The target is a right-handed parallel beta-helix repeat-containing protein from Caulobacteraceae.

Target sequence: MTDAAPITVTIDPTLADRTTYEKQGVWLPAFAMGHIQAGKTVIDGKTFTDCVIEGPAVLYATENVYFDNCNLGITANGANLLLQTVGEKVTGVIAFSNTTFVRCRFVGIGFTGHPDFMKQIAENLQIIGGGEA

Starting nanobody, numbered sequentially along the chain: QVQLVESGGGLVRTGGSLRLSCAASGSINAGDIFKWYRQAPGLQREWIATIYGKDLARYASSVEGRFTGSRENEETVYLYLNNLEPEDTAVYYCEVRPQFSRTGYWGQGTQVTVSS

Predicted structure:
Amino acid sequence: MTDAAPITVTIDPTLADRTTYEKQGVWLPAFAMGHIQAGKTVIDGKTFTDCVIEGPAVLYATENVYFDNCNLGITANGANLLLQTVGEKVTGVIAFSNTTFVRCRFVGIGFTGHPDFMKQIAENLQIIGGGEA
Amino acid sequence: QVQLVESGGGLVRTGGSLRLSCAASGSINAGDIFKWYRQAPGLQREWIATIYGKDLARYASSVEGRFTGSRENEETVYLYLNNLEPEDTAVYYCEVRPQFSRTGYWGQGTQVTVSS
Repeated sequence: MTDAAPITVTIDPTLADRTTYEKQGVWLPAFAMGHIQAGKTVIDGKTFTDCVIEGPAVLYATENVYFDNCNLGITANGANLLLQTVGEKVTGVIAFSNTTFVRCRFVGIGFTGHPDFMKQIAENLQIIGGGEA
Repeated sequence: QVQLVESGGGLVRTGGSLRLSCAASGSINAGDIFKWYRQAPGLQREWIATIYGKDLARYASSVEGRFTGSRENEETVYLYLNNLEPEDTAVYYCEVRPQFSRTGYWGQGTQVTVSS
């Protein structure tokens, strides 16, 4: 007779202190939970290089968040990746500040952020969606 | 359309310092990403620094600790070159790339020559 052990998801307790991530997958919901458990509601001061950032999640770009040579996702319409806020403040999102994503690929991530970010991403929808004719 | 002009190059002795400038004109946004490259004679262009925002930058290992980049405003970035060595002799180029764009704009370059 075999007993099935419960499935346990362990969140690395050092996530909130680590600033650089390279050549790895990052499951964003768990990453965010690790920061919340350390008392941090905004993920700050990170650098991701050659990573795959996995959802499902909504990434809120606050101050000084940059996407340097990234693939935000593949969709027929780049606007499908964007969420427009109605109010000044947003809940239910994973907020980043002072963070760079370098050569990262995003899978299952929606994007929202400050007006400057939204303007710049909207100006590049055809590129972001990967829709070539 | 964006145009870039680098300046501040020159001849310095080993151990010397220079400040390079990159001035952009045209449609520039705070989210646009500036990068510094250099090219020594006969070699391929080498990435040396990326300037994201006012206080956010990344450096190639070959220059980290000696070179410092900063963004003065939306249109201007600097590269401070310290403890220069003859191996740093190159033409230094600035590139600006709109965030999410495949196309960057380049300057003409500024010559840095370090004598022994």

All structures and outcomes here are predicted by a model, not measured in an experiment.

Round 1. What happens when the nanobody takes Asn29Thr in CDR1 together with Thr50Ile, Tyr52His and Gly53Asn in CDR2?

Result: Predicted binding is greatly reduced, and the starting sequence remains the working design. The binder's Tyr52 normally lies against target Tyr66, Asp68 and Thr100, with a backbone hydrogen bond to Tyr66 and another hydrogen bond to Asp68. The other replaced residues only graze the target. That makes Tyr52His the main suspect, but the variant cannot be placed reliably on the target, so the cause stays uncertain.

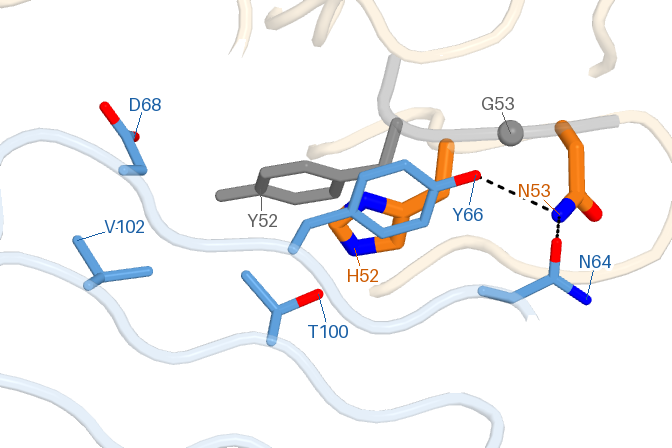
Tyr52His and Gly53Asn, with old side chains in gray, new ones in orange and target residues, including Tyr66, Asp68 and Thr100, in blue. Only one of the repeated predictions is pictured each time, with dashes for its possible hydrogen bonds; the text goes by what most predictions agree on, which may be fewer bonds.

Round 2. How does the binder fare with Gly31Phe in CDR1 and Gly53Ser, Asp55Asn and Leu56Gln in CDR2?

Result: Computed binding goes up, and all four changes are carried forward. Where glycine offered little, the Phe31 ring meets target His114, Asp116 and Phe117. Gln56 keeps leucine's contact with target Tyr66 and adds hydrogen bonds to the target backbone at Asn64 and Asn98. The binder's Arg58 also gains a salt bridge to target Asp68. Ser53 and Asn55 make little or no contact, so the ring and the amide are the likelier contributors, though neither is tested alone.

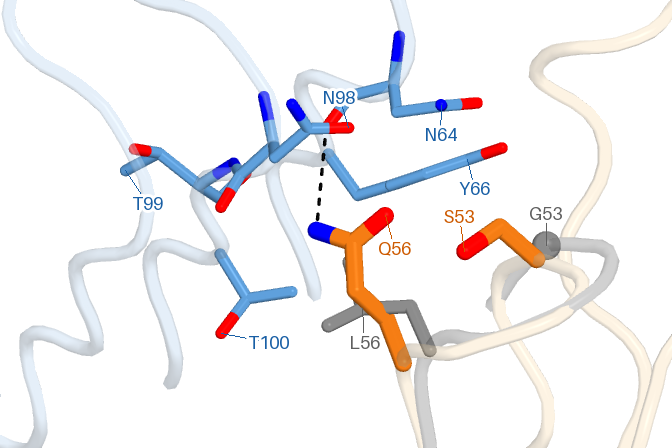
Leu56Gln and Gly53Ser with target Asn64, Tyr66, Asn98 and Thr100.

Round 3. What do Tyr52Trp and the CDR3 changes Phe100His and Ser101Met do?

Result: They are expected to reduce affinity and are dropped. In the working design, Phe100 sits among target Phe67, Leu72, Phe117 and Ile121, a hydrophobic patch well suited to a phenyl ring. Now the binder shifts: the more polar His100 only brushes target Pro115, and the bulkier Trp52 lands on target Val42 and Asp44. Either change could have dislodged it.

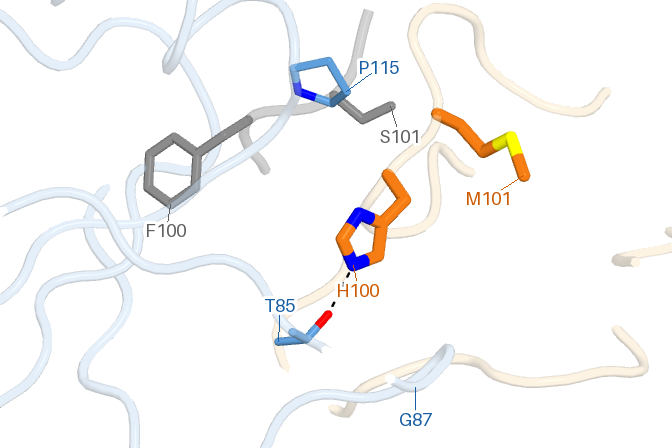
Phe100His and Ser101Met with target Thr85, Gly87 and Pro115, the old binder overlaid on the new pose.

Round 4. What about Pro98Gly alone, in CDR3?

Result: Predicted binding is improved, and Gly98 joins the working design. Neither residue makes much contact, but nearby Phe100 now also rests against target Gln120. Removing proline's backbone constraint may let the loop settle more comfortably.

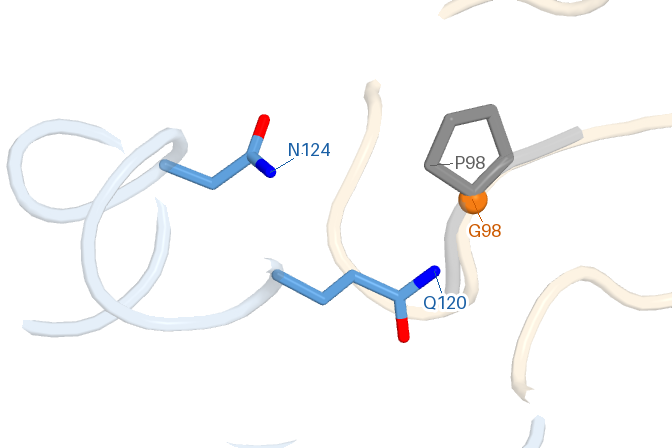
Pro98Gly with target Gln120 and Asn124.

Round 5. Further along CDR3, what is the effect of Arg102Gly?

Result: Computed binding stays about level, and Arg102 is retained. Most of the arginine's contact with target Ile127 disappears, while the binder's Ile33 picks up target Tyr66. The Ile127 contact seems either minor or easily offset.

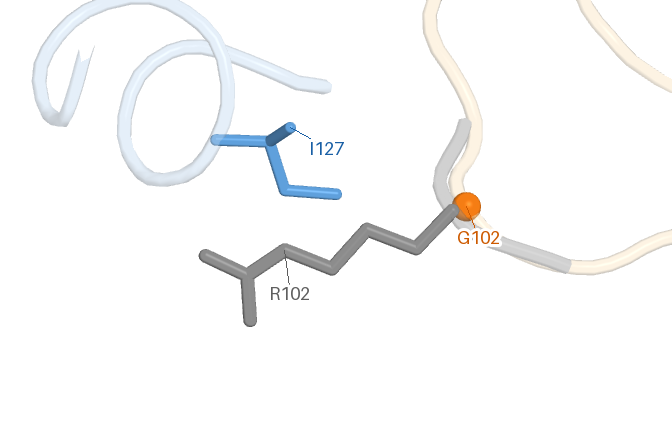
Arg102Gly with target Ile127.

Round 6. Where do Tyr52Trp, Gln99Tyr, Ser101Leu and Arg102Glu take the design?

Result: Predicted binding falls sharply, and the set is discarded. No dependable model of the complex emerges, so we can only list what is put at risk. Besides the Tyr52 contacts, there are hydrogen bonds from Gln99 to target Gln120 and the Phe67 backbone, and from Ser101 to target Asn124. No single change can be blamed.

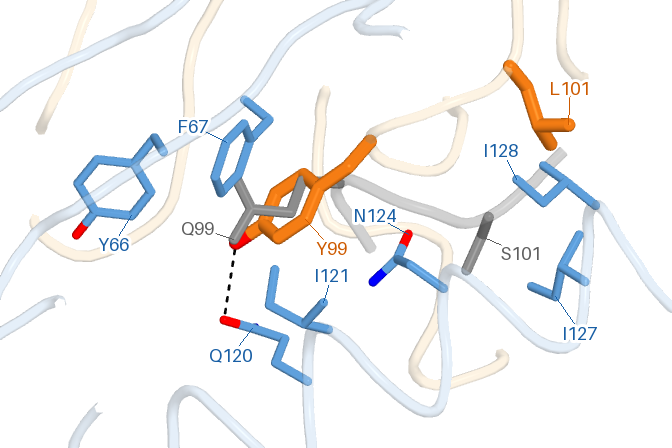
Gln99Tyr and Ser101Leu with target Phe67, Gln120 and Asn124.

Round 7. What if the only change is Gln99Arg?

Result: This is expected to reduce affinity greatly, so Gln99 stays. Arginine still hydrogen-bonds to target Gln120, but its bond to the target backbone moves from Phe67 to Val65. In CDR1, Phe31 loses target His114 and Phe117, and Asp32 loses its hydrogen bond to target Gln120. Glutamine apparently fits between the target's strand and helix, whereas the longer, charged arginine disturbs its neighbours.

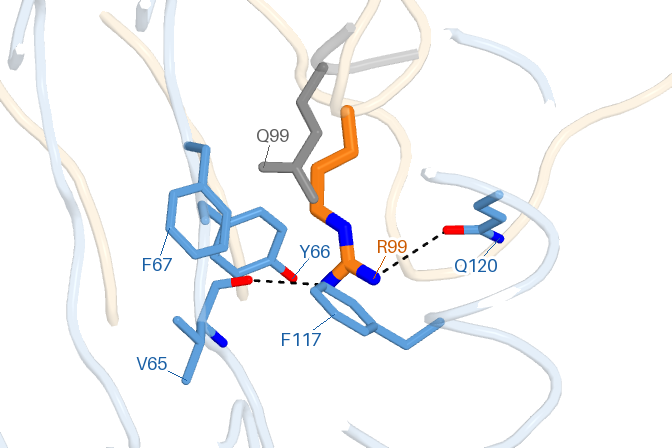
Gln99Arg with target Val65, Phe67, Phe117 and Gln120.

Round 8. How do Phe31His, Tyr52Phe and Arg58Met compare with the working design?

Result: Predicted binding is essentially unchanged, and none is adopted. His31 touches target Tyr66 instead of the patch around Phe117. Phe52 preserves the ring contacts without the hydrogen bond to target Asp68. Met58 gives up the salt bridge to that aspartate, but also removes a positive charge from beside target Arg103, so loss and relief may cancel.

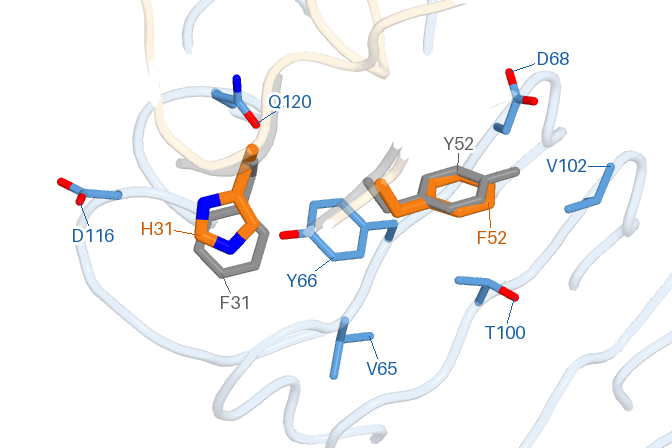
Phe31His and Tyr52Phe with target Tyr66, Asp68, Thr100 and Asp116.

Round 9. What would you expect from Phe31Ser, Asp32Tyr, Ser53Ala and Asn55Asp?

Result: Computed binding hardly moves, and the working design stands. Ser31 loses most of the ring's packing, and Tyr32 lacks aspartate's hydrogen bond to target Gln120. Ala53 still meets target Asn64, position 55 stays clear of the target, and Ile33 gains contact with target Tyr66. The contacts do not readily explain why the losses cost so little, which cautions against crediting round 2 to Phe31 alone.

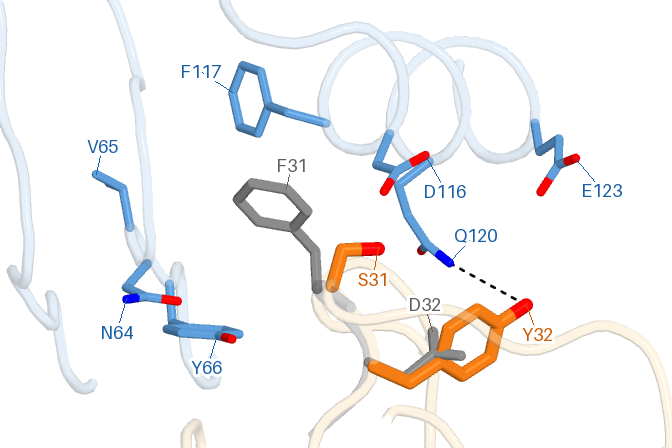
Phe31Ser and Asp32Tyr with target Tyr66, Asp116, Phe117 and Gln120.

Round 10. What follows from Tyr52Arg, Ser53Thr, Gly98Ser and Phe100Thr?

Result: Computed binding goes down steeply, and nothing is kept. The binder sits differently, with Arg52 forming salt bridges to target Asp44 and Glu63 and the small Thr100 out of the hydrophobic patch that phenylalanine filled. As in round 3, replacing the rings at binder positions 52 and 100 accompanies a move, which suggests that they anchor the pose.

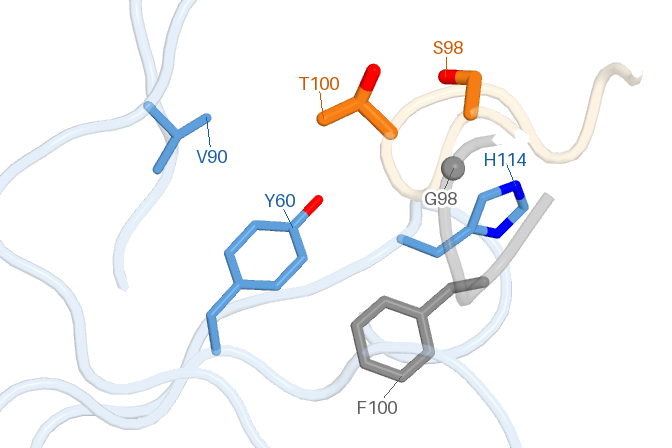
Phe100Thr and Gly98Ser with target Tyr60, Val90 and His114, the old binder overlaid on the new pose.

Round 11. And if we combine Phe31Leu, Asp32Tyr, Ser53Gly and Gln56Phe?

Result: Predicted binding is much reduced, and the combination is set aside. Leu31 reaches target Asp116 and Gln120 but not His114 or Phe117. Gly53 loses contact with target Asn64, and the Phe56 ring cannot replace glutamine's hydrogen bond to that residue's backbone. The salt bridge from Arg58 to target Asp68 also goes. Since round 9 tolerated Tyr32 and the loss of Phe31, the CDR2 changes look the more likely cause.

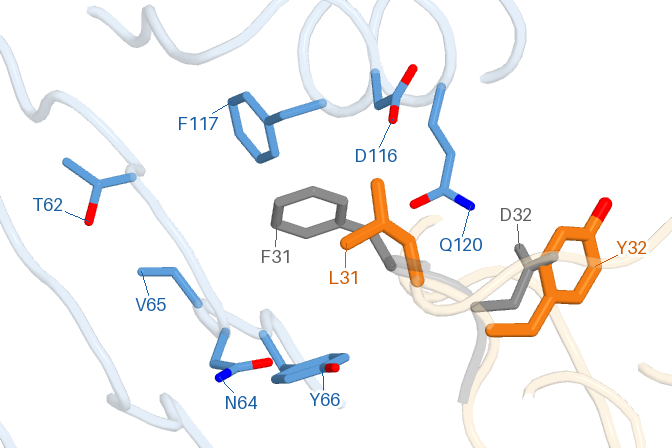
Phe31Leu and Asp32Tyr with target Tyr66, Asp116, Phe117 and Gln120.

Round 12. Back in CDR3, what does Gly98His do?

Result: Expected affinity is about the same, and Gly98 remains. Histidine only skims target Gln120 and Asn124. Gln99 loses its hydrogen bond to target Gln120, and Phe100 its contact with target Ile128, at no evident cost. Position 98 can therefore accommodate a sizeable side chain.

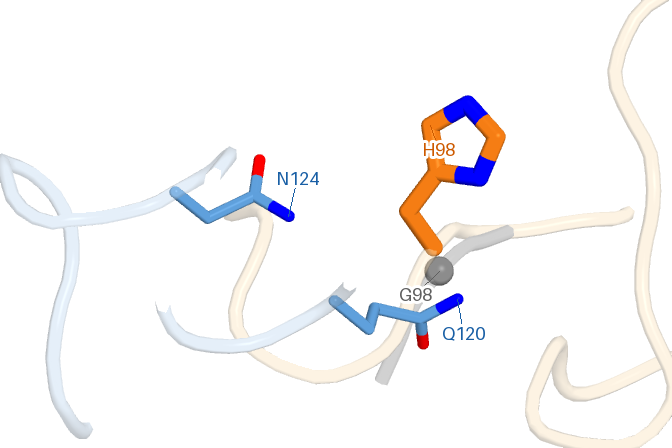
Gly98His with target Gln120 and Asn124.

Round 13. And Gly98Leu, at the same position?

Result: Computed binding goes down, so glycine stays. Leucine makes no lasting contact with the target, and the losses elsewhere match those seen with histidine, so the contacts do not explain the difference. The preference may lie in the loop's shape or its exposure to water.

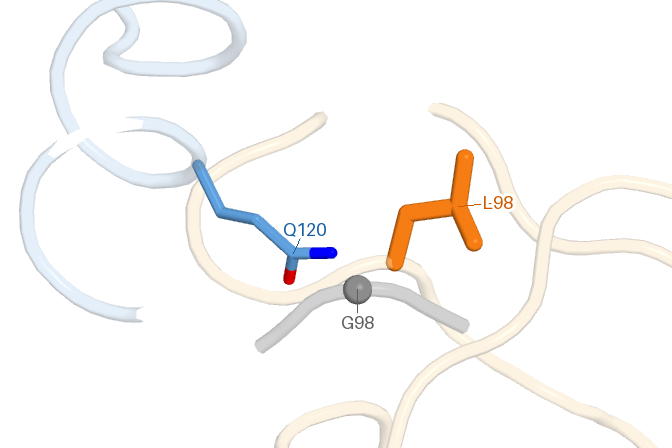
Gly98Leu with target Gln120.

Round 14. What comes of Phe31Tyr, Asp32Tyr and Tyr52Phe together?

Result: The trio is expected to enhance affinity and enters the working design. Tyr31 keeps target His114, Asp116 and Phe117, and adds packing and a backbone hydrogen bond with Gln120. Tyr32 gives up aspartate's bond to that target glutamine, while Gln99 now bonds to it through backbone. Phe52 loses tyrosine's hydrogen bonds but still covers target Tyr66, Asp68 and Thr100. Tyr31 is a plausible source of the gain, though it is not isolated.

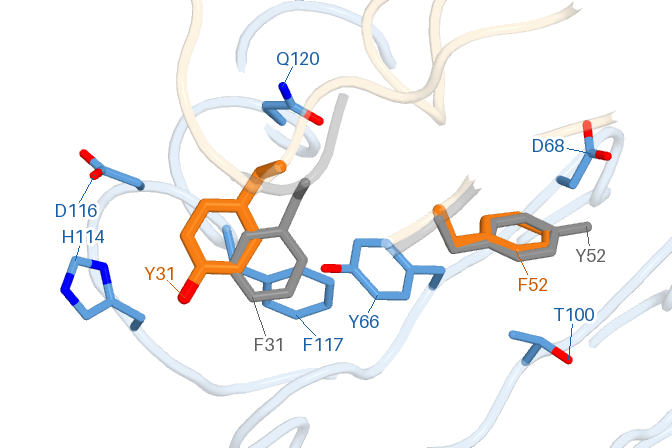
Phe31Tyr and Tyr52Phe with target Tyr66, Asp68, His114, Phe117 and Gln120.

Round 15. How does the design respond to Tyr32Asn?

Result: Predicted binding is practically unchanged, and Tyr32 is kept. Both side chains merely brush target Gln120, so a ring at binder position 32 is probably not what drove the previous gain.

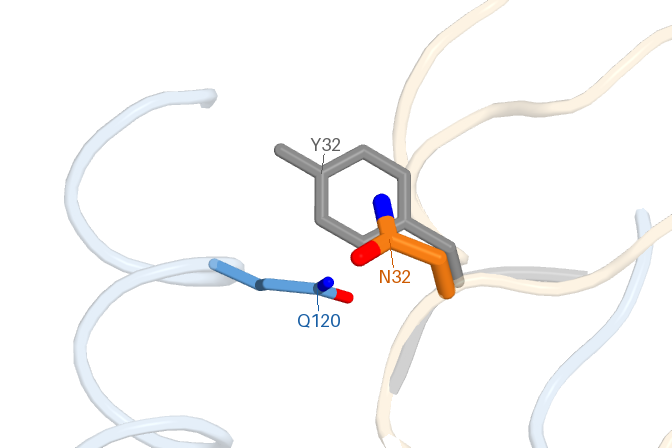
Tyr32Asn with target Gln120.

Round 16. What happens with Asn29Phe, Phe52Tyr, Arg97Lys and Ser101Thr?

Result: Predicted binding is reduced, and the changes are left out. Tyr52 restores its hydrogen bonds to target Tyr66 and Asp68. Tyr31, however, loses target His114 and its bond to Gln120, bonding instead to the target backbone at Thr62. The other new residues touch the target lightly at most. The CDR1 rearrangement may outweigh the restored bonds, but which change causes it is unclear.

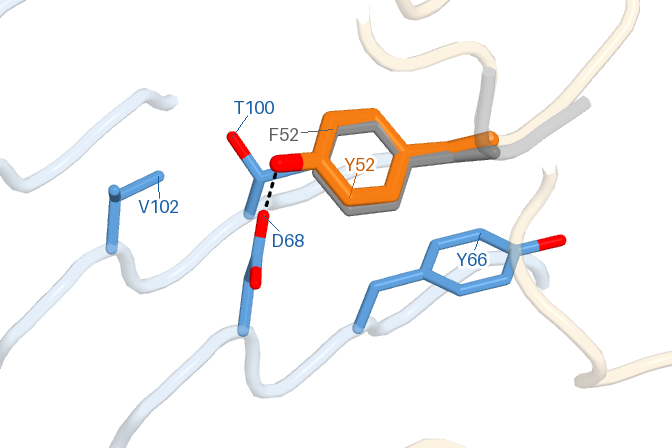
Phe52Tyr with target Tyr66, Asp68, Thr100 and Val102.

Round 17. What does Phe52Ala do on its own?

Result: Computed binding drops a long way, and Phe52 stays. Alanine still touches target Tyr66 and forms a backbone hydrogen bond with it, but a methyl group cannot reach across to Asp68 and Thr100. New contacts from Gln56 to target Thr100 and from Arg102 to target Ile127 fail to compensate. This single change is the clearest evidence that the ring's broad coverage of the strands matters.

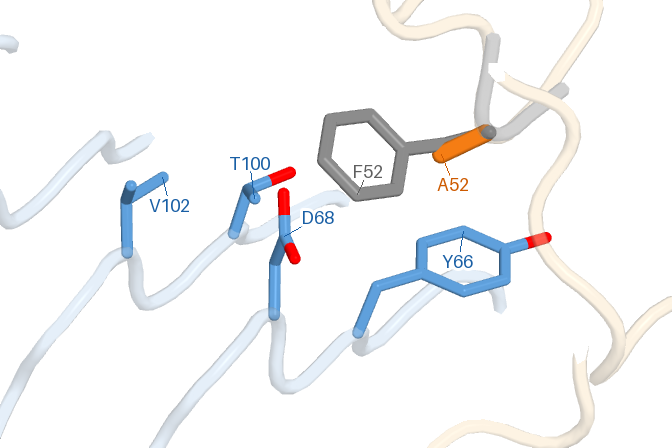
Phe52Ala with target Tyr66, Asp68, Thr100 and Val102.

The best design overall comes from round 14, with predicted binding greatly improved over the start. It carries Gly31Tyr, Asp32Tyr, Tyr52Phe, Gly53Ser, Asp55Asn, Leu56Gln and Pro98Gly.

Final sequence: QVQLVESGGGLVRTGGSLRLSCAASGSINAYYIFKWYRQAPGLQREWIATIFSKNQARYASSVEGRFTGSRENEETVYLYLNNLEPEDTAVYYCEVRGQFSRTGYWGQGTQVTVSS

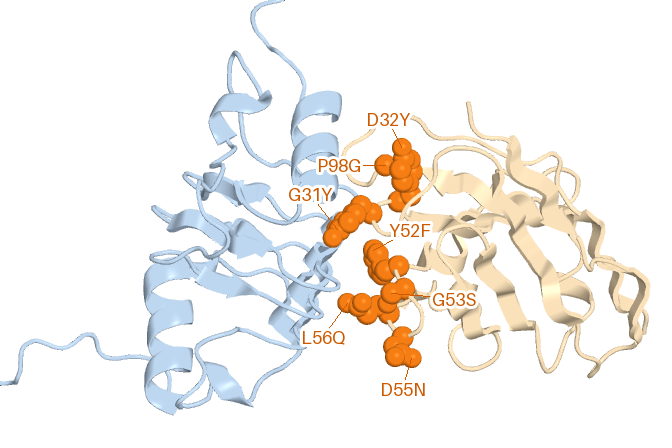
The final complex, with the target in pale blue, the binder in pale orange and side chains that differ from the start as orange spheres.

So what does this target want from a binder? The predictions favor two aromatic anchors: phenylalanine or tyrosine at position 52, lying across target Tyr66, Asp68 and Thr100, and phenylalanine at position 100, against target Phe67, Leu72, Phe117 and Ile121. The ring at 52 appears to matter more than its hydroxyl, while the case for Phe100 rests on its contacts and on combined changes. Alongside these, the predictions favor glutamine at 99, hydrogen-bonded to the target backbone at Phe67.

Around that core, the favored binder has Tyr31 against the start of the target helix, Gln56 bonded to the target backbone at Asn64, and Gly98 in CDR3, where histidine does about as well. Its Lys35 and Arg58 both pair with target Asp68, although Lys35 is never varied and Arg58 seems replaceable. Binder positions 32, 55 and 102 look tolerant.

The predictions argue against alanine at 52, arginine at 99, and proline or leucine at 98. They also disfavor replacing both anchors at once and, less certainly, putting histidine, tryptophan or arginine at 52 or pairing Gly53 with Phe56.